The target is an acetyltransferase from Halobacteriovorax marinus, or possibly one domain of it. The site pairs a strand near its N-terminus, and the loop that follows, with a neighboring strand and helix.

Target sequence: MDLKISKSFNQNAIATLYKNKHDLKLAFPSAKYPVDMKDWHDWIEKTESENFSLLWENKDGFISHLAIKSFREKPGIVYLCFFIIDEKYRGKGLSSKILDDAYRFVREELSKSELWLVVDPKNKKAFNIYLNEGFKVIDEREAGLRMMKQL

Starting nanobody: QVQLVESGGGSVQAGGSLRLSCAASGSLRDFLLVGWFRQAPGKEREGVAALLTLNGATYYADSVKGRFTVSLDNAKNTVYLQMNSLKPEDTALYYCAASTTYTGYRLREEEVAYWGQGTQVTVSA

Here is the predicted structure of the unmutated complex.
Amino acid sequence: MDLKISKSFNQNAIATLYKNKHDLKLAFPSAKYPVDMKDWHDWIEKTESENFSLLWENKDGFISHLAIKSFREKPGIVYLCFFIIDEKYRGKGLSSKILDDAYRFVREELSKSELWLVVDPKNKKAFNIYLNEGFKVIDEREAGLRMMKQL
Amino acid sequence: QVQLVESGGGSVQAGGSLRLSCAASGSLRDFLLVGWFRQAPGKEREGVAALLTLNGATYYADSVKGRFTVSLDNAKNTVYLQMNSLKPEDTALYYCAASTTYTGYRLREEEVAYWGQGTQVTVSA
């Protein structure tokens, strides 16, 4: 599988990966279902951060996607957002490899050392994945548990 | 929209040097990869060199490695290609290119968002 990094979201990838309403609600609660690219475009073009789309694909289609948000005014703080693996690739142990690629991008290409995220505590699968990856709970926000990993 | 304008092309004897410039009308910080392609007569256009704007990492085609250097001047919004030890097979139309997407550090033609018009480089034996 190949990683493609972009300053914009691939419309076909987002629509394909988020065909399930529950998955979209967990990743991007305020976004419309079915996928409305205005929500995604508005998110990635916010000026307080430099934002990146990370897309994993192979010859058969889209495997996984996540976004990276690097705040301009808070150096060293980077958020992982919108992490999803396509349904047919779930339960195959791919999350660790995908996240390792994201850690490498943040550490080596953005030169940042802390990776943050917010996870809905009801999303037990994602929470356990992040714990096993070495993320630690920092606090609880209205949107969910805030976790951090030192890279 | 960003315009890319190349300059610095011309004729040179084998073993000589040329420096190509590519001035951008918009900020090159809005791109992830910037670099150069070339097309020799009767051949397909090929990637020559690329630079990742995020950290300055570079890619070179094997045929030019060690002879060509790509660089970026953010203050001038300009990409350069320093070409040393030129050979007749380097004769081509050289294009500046910029992309908002990358897979590895190689600039891929299908991912290029903006092309320059090209500048001719001719290397005499």
């Amino acid at each position: 599988m190949d990683l493609k990094i972009s300053k914009s979201f691939n419309q076909n990838a987002i629509a394909t990966l988020y065909k399930n309403k529950h998955d979209l609600k967990l990743a991007f609660p305020s976004a419309k279902y079915p996928v409305d690219m205005k929500d995604w475009h508005d998110w990635i073009e916010k000026t307080e951060s430099e934002n990146f789309s990370l897309l994993w694909e192979n010859k058969d289609g889209f495997i996984s996607h996540l976004a990276i948000k690097s705040f301009r005014e808070k150096p060293g703080i980077v958020y992982l957002c919108f992490f999803i693996i396509d349904e047919k690739y779930r339960g195959k142990g791919l999350s660790s490899k995908i996240l390792d690629d994201a850690y490498r991008f943040v550490r080596e290409e953005l030169s940042k050392s802390e990776l943050w995220l917010v996870v809905d505590p009801k999303n037990k699968k994602a929470f356990n994945i992040y714990l096993n990856e070495g993320f630690k709970v920092i606090d609880e926000r209205e949107a969910g548990l805030r976790m951090m990993k030192q890279l | 929209q960003v315009q890319l304008v190349e300059s610095g092309g011309g004729s040179v004897q084998a073993g000589g040097s040329l420096r190509l410039s590519c001035a951008a009308s918009g900020s090159l910080r809005d791109f992830l990869l910037v670099g150069w392609f070339r097309q020799a007569p009767g051949k397909e256009r090929e990637g020559v060199a690329a630079l990742l704007t995020l950290n300055g990492a570079t890619y070179y085609a094997d045929s030019v490695k060690g002879r060509f250097t790509v660089s970026l001047d953010n203050a001038k919004n300009t990409v350069y290609l320093q070409m040393n030890s030129l050979k007749p097979e380097d004769t081509a139309l050289y294009y500046c290119a910029a992309s908002t997407t990358y897979t590895g550090y190689r600039l891929r033609e299908e991912e290029v968002a903006y092309w320059g018009q090209g500048t001719q480089v001719t290397v005499s034996a």

The nanobody's CDR3 makes backbone hydrogen bonds with target I5 and K7, CDR1 leans on the same stretch, and CDR2 meets the helix around target E109. Numbering is sequential along each chain, not an antibody scheme. Structures and effects on binding are a prediction model's educated guesses, not measurements. Each design mutates the best one so far, the incumbent.

## Design 1: T100L+Y102I

Problem: Binder T100 and Y102 form backbone hydrogen bonds with target K7 and I5, respectively. Y102 also rests against I5 and hydrogen-bonds to target E109. What does T100L+Y102I do?

Solution: Predicted binding is much weaker, with no reliable placement of the nanobody. Losing tyrosine's polar group near E109 may matter, but the two mutations cannot be separated.

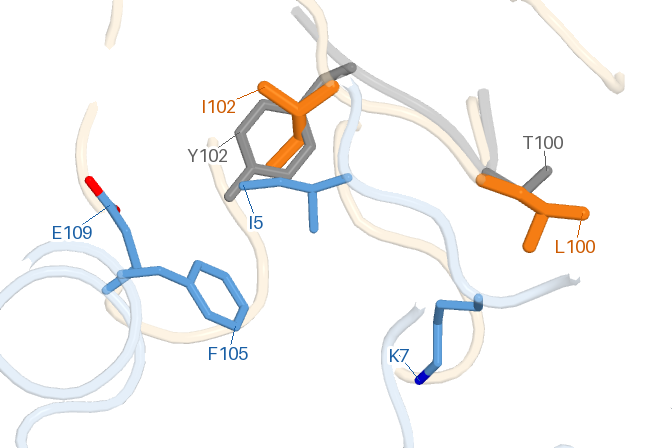
T100L+Y102I near target I5, K7, F105 and E109, with old side chains gray, new ones orange and target residues blue. Dashes in these pictures mark polar contacts in a single prediction; the text counts only contacts that most of the models share.

## Design 2: E111D

Problem: E111, in the binder's CDR3, forms a salt bridge with target K4. How does the shorter acid of E111D fare?

Solution: Predicted binding weakens sharply, and the model cannot settle on a complex. The charge is unchanged, so reach or loop shape may be responsible.

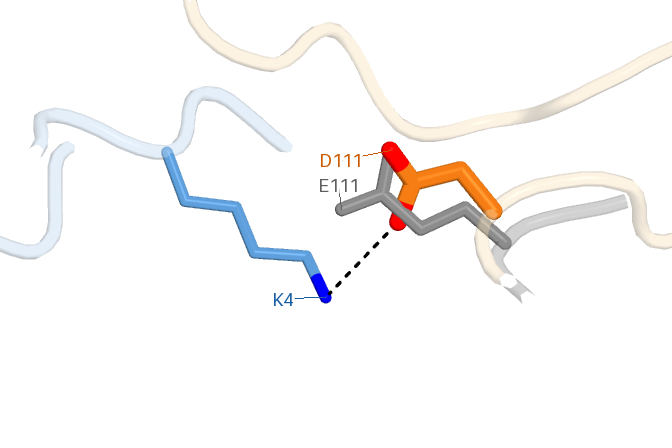
E111D beside target K4.

## Design 3: T100R

Problem: Binder T100 holds target K7 through its backbone. What happens with T100R?

Solution: The result is far weaker predicted binding. With no trustworthy pose, contacts cannot explain why.

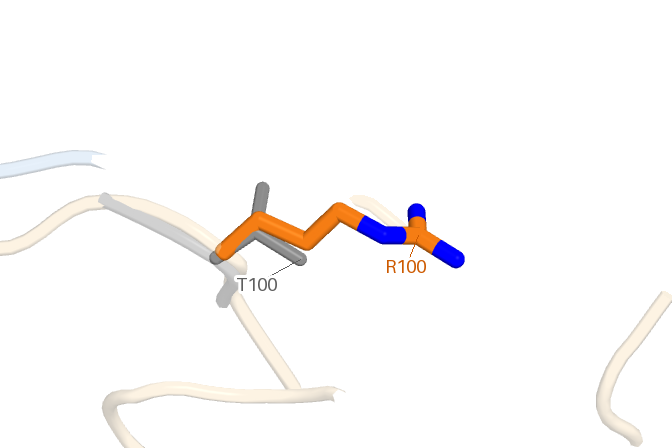
T100R, with no target residue near enough to draw.

## Design 4: L52N

Problem: Binder L52, in CDR2, lies against target E109. What changes with the polar mutation L52N?

Solution: Predicted binding is about the same, so the starting design stays. N52 hydrogen-bonds to E109 and binder L54 now touches it, while Y102 loses its packing there and the bridge from E111 to target K4 disappears. Gains and losses may cancel, and that bridge alone seems unlikely to explain design 2.

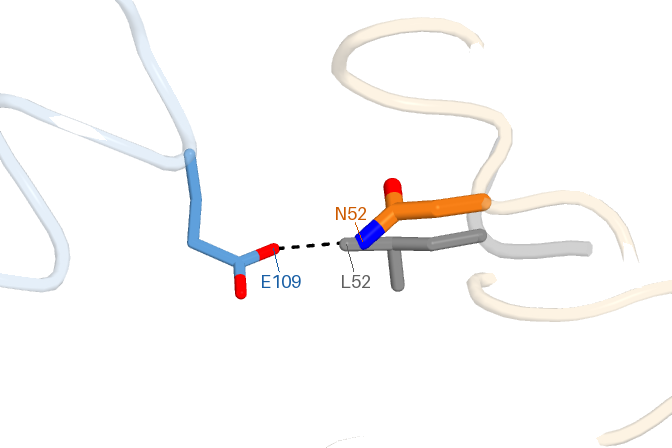
L52N beside target E109.

## Design 5: T101N

Problem: Binder T101 touches target K4 and S6 and hydrogen-bonds to S6. What is the effect of T101N?

Solution: Much weaker binding is predicted, without a dependable pose. Threonine's compact, branched shape may suit this strand-pairing stretch better than asparagine's.

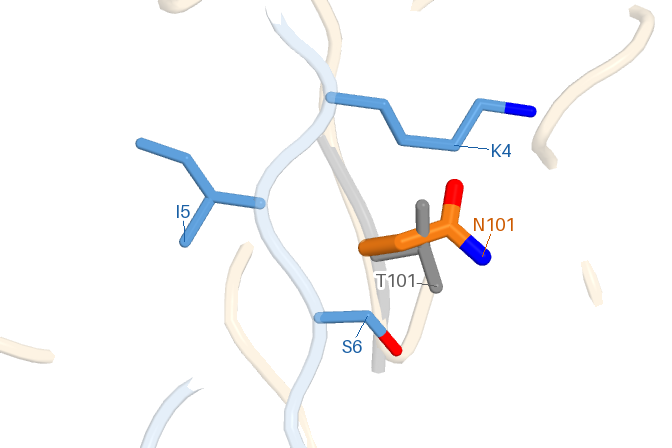
T101N near target K4, I5 and S6.

## Design 6: L52S+L54F+Y102W

Problem: Binder L52 touches target E109, L54 nestles against target F52, F105 and L110, and Y102 contacts target I5 and E109. How does L52S+L54F+Y102W compare?

Solution: Predicted binding hardly moves, and the incumbent stays. S52 makes no lasting contact, F54 keeps the hydrophobic patch and adds E109, and W102 keeps its backbone bond and packing but no longer hydrogen-bonds to E109. Binder N55 shifts its hydrogen bonding from target E108 to E109, and bonds to target K7 are lost. The larger rings appear tolerated in this combination.

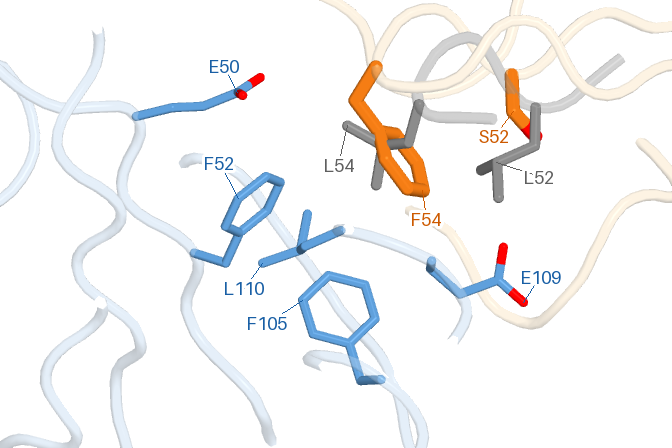
L52S and L54F near target E50, F52, F105, E109 and L110.

## Design 7: G104T

Problem: Binder G104, in CDR3, has no lasting contact with the target. What does G104T do?

Solution: Predicted binding is stronger, making this the incumbent. T104 makes no lasting contact either. Binder T101 trades its contact with target K4 and its bond to S6 for a bond to the I5 backbone, and binder R29 releases target K7. Replacing flexible glycine may steady the loop, though the contacts do not establish this.

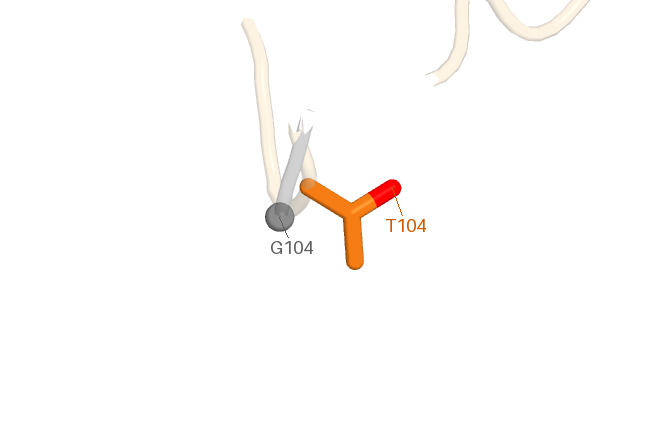
G104T, with no target residue within drawing range.

## Design 8: Y102R

Problem: Binder Y102 pairs its backbone with target I5, rests on that residue, and touches and hydrogen-bonds to target E109. What follows from Y102R?

Solution: Predicted binding is essentially unchanged, and design 7 stays. R102 keeps both I5 interactions and forms a salt bridge with E109, while T101 returns to its earlier contacts. Arginine seems an even trade, offering a long stem for I5 and a charged tip for E109.

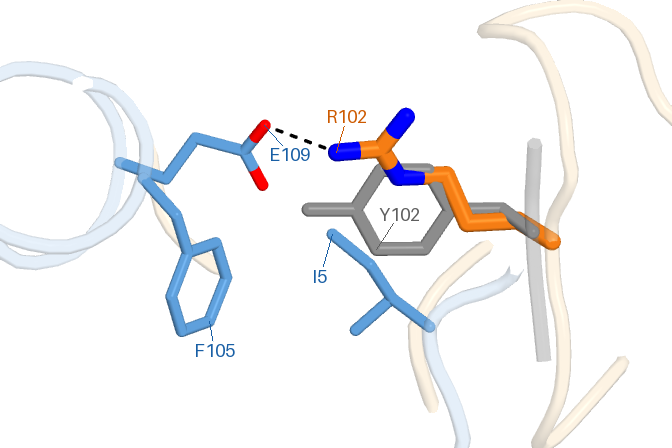
Y102R near target I5, F105 and E109.

## Design 9: Y102R+T103S+Y105R

Problem: Binder Y102 spans target I5 and E109, T103 grazes target D2, L3 and K4, and Y105 touches and hydrogen-bonds to E109. What about Y102R+T103S+Y105R?

Solution: Stronger predicted binding carries all three mutations into the incumbent. R102 bridges to E109, S103 brushes L3 and K4, R105 has no persistent contact, and T101 bonds to target S6 again. Y102R alone was neutral, so the gain presumably needs one or both of its companions. The contacts do not show how.

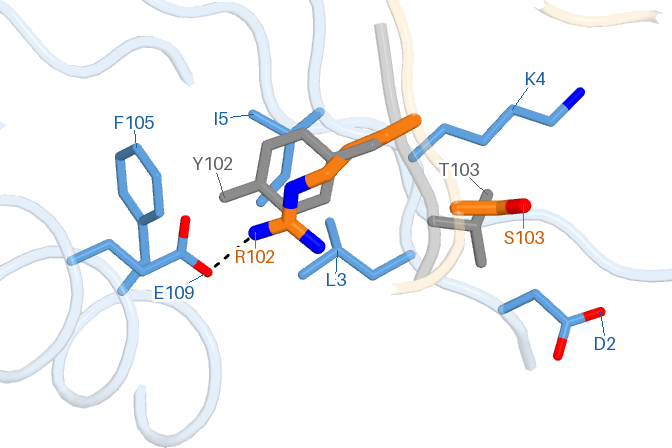
Y102R and T103S near target D2, L3, K4, I5, F105 and E109.

## Design 10: T100A+T101I

Problem: Binder T100 now makes backbone bonds with target S6 and K7 and leans on K7, while T101 touches and hydrogen-bonds to S6. How does T100A+T101I fare?

Solution: Predicted binding is weaker. A100 keeps the backbone bonds but loses the K7 packing, I101 only skims target I5 and S6, and binder L54 leaves target E109. Isoleucine is branched like threonine but lacks its hydroxyl, a plausible cost, though either mutation could be responsible.

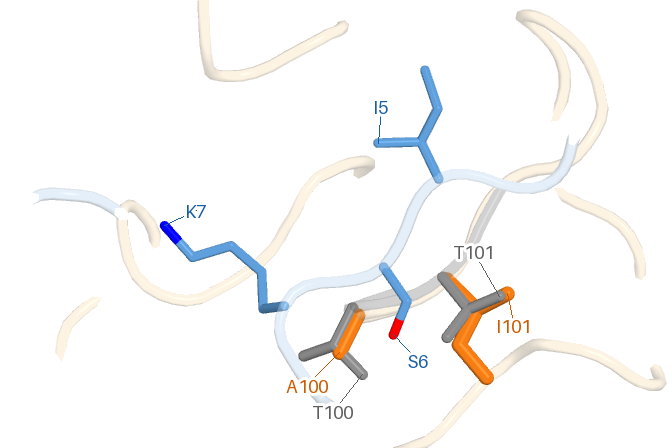
T100A+T101I near target I5, S6 and K7.

## Design 11: L52N+T100R

Problem: Binder L52 now only grazes target E109, and T100 holds target S6 and K7. What does L52N+T100R do in this incumbent?

Solution: Predicted binding strengthens, and this becomes the incumbent. N52 hydrogen-bonds to E109. R100 keeps threonine's contacts and adds hydrogen bonds to the K7 backbone and target S8, plus a salt bridge with target E45.

In the starting design, L52N was neutral and T100R very unfavorable. The intervening CDR3 mutations may let arginine reach these partners, or the pair may work together.

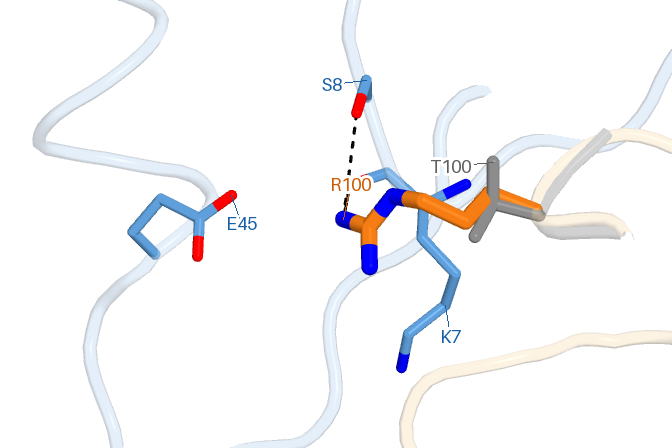
T100R near target K7, S8 and E45.

## Design 12: N52K

Problem: Binder N52 hydrogen-bonds to target E109. What happens when N52K puts a positive charge there?

Solution: Weaker binding is predicted, even though K52 lies against E109 and forms a salt bridge. Binder R102 already pairs with that acid, so a second long cation may add more crowding than attraction.

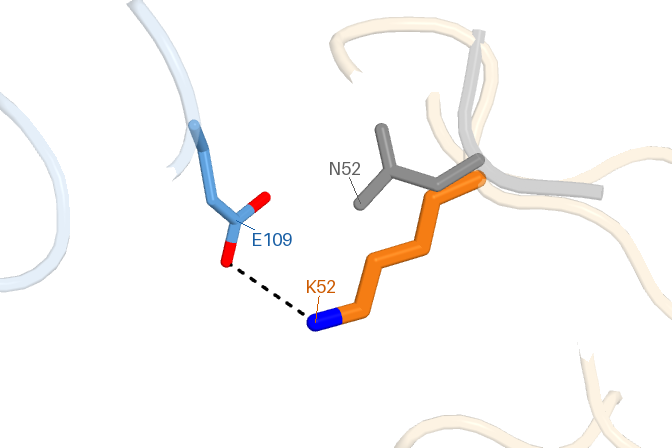
N52K beside target E109.

## Design 13: D30E+R100L+S103W

Problem: Binder D30 brushes target K7, R100 engages target S6, K7, S8 and E45, and S103 touches target K4. What does D30E+R100L+S103W do?

Solution: Predicted binding is far weaker. E30 remains marginal, and W103 spreads over target D2, L3, K4 and E57. L100 keeps its backbone bonds and K7 packing but loses arginine's extra polar contacts, while binder N55 releases target E108. Those losses are a likely cost, but tryptophan's bulk could also contribute.

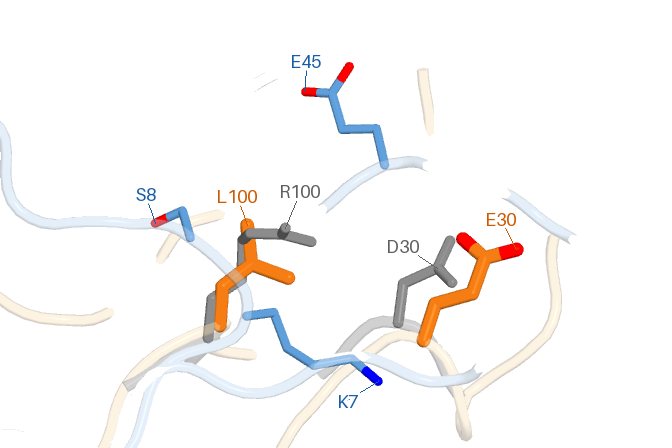
D30E and R100L, with target K7, S8 and E45.

## Design 14: R29L+R102G

Problem: Binder R29 now forms a salt bridge with target E50, while R102 rests on target I5 and bridges to E109. How does R29L+R102G compare?

Solution: Predicted binding ends up much weaker. L29 makes a backbone bond to target K7, and G102 retains only its backbone bond to I5. Binder T104 moves in on I5 and E109, but L32 loses target S6, K7 and F52. Giving up two salt bridges and this packing probably outweighs the new contacts.

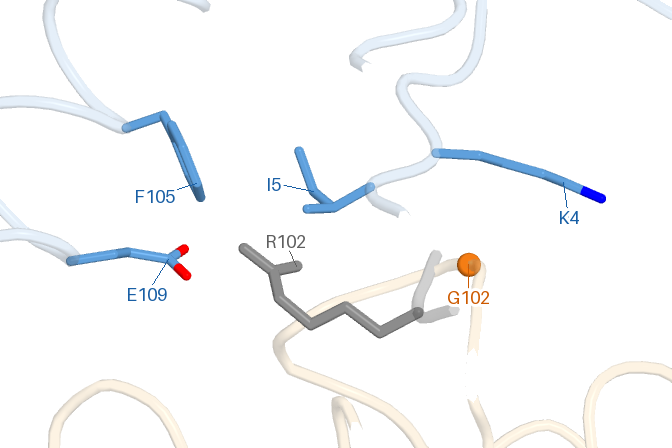
R102G near target K4, I5, F105 and E109.

## Design 15: N52G

Problem: Binder N52 hydrogen-bonds to target E109. What does removing its side chain with N52G do?

Solution: Predicted binding weakens. G52 has no lasting contact, binder L54 and N55 pull away from E109, and N55 loses its bond to the target E108 backbone. In this incumbent, asparagine may help hold CDR2 against the helix.

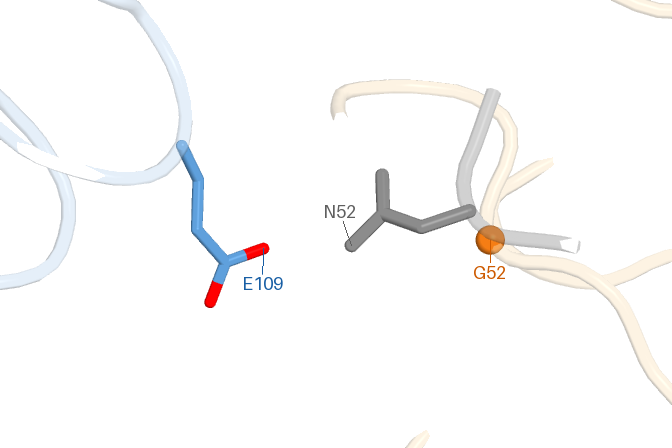
N52G beside target E109.

## What the target wants

The best is design 11, carrying L52N+T100R+Y102R+T103S+G104T+Y105R. Its modelled interface is confident, and its predicted binding is far stronger than at the start.

Final nanobody: QVQLVESGGGSVQAGGSLRLSCAASGSLRDFLLVGWFRQAPGKEREGVAALNTLNGATYYADSVKGRFTVSLDNAKNTVYLQMNSLKPEDTALYYCAASRTRSTRRLREEEVAYWGQGTQVTVSA

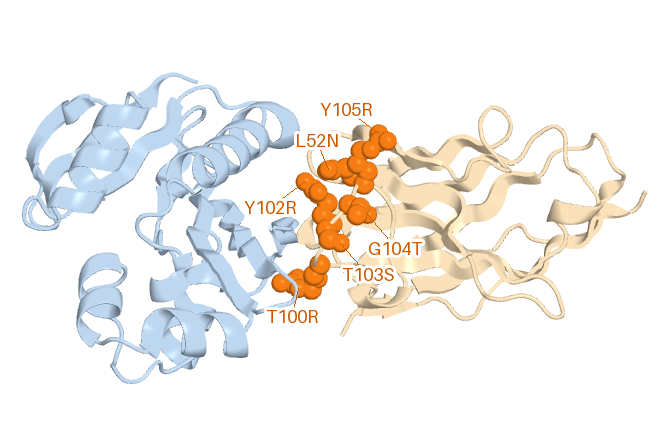
The final complex, with the target pale blue, the binder pale orange and mutated side chains as orange spheres.

The predictions favor a CDR3 that pairs its backbone with target I5 and K7, keeps threonine at 101 beside target S6, and has threonine rather than glycine at 104. Binder position 102 appears to need a long side chain that covers I5 and reaches E109, with tyrosine and arginine comparable. Arginine at 100 reaches target S8 and E45, but is favored only alongside other mutations.

Around that core, binder R29 pairs with target E50, L32 covers target I5 through K7 and F52, and L54 supplies a hydrophobic side chain for target F52, F105 and L110. Neutral, polar N52 and N55 meet the helix at E109 and E108.

The predictions argue against lysine or glycine at binder position 52 in the final design, and against asparagine at 101 or aspartate at 111 in the starting one. Combinations that strip polar groups from positions 100 to 102 also fare poorly when leucine, isoleucine, alanine or glycine takes their place. An added salt bridge is not enough by itself: its predicted value depends on the residues around it.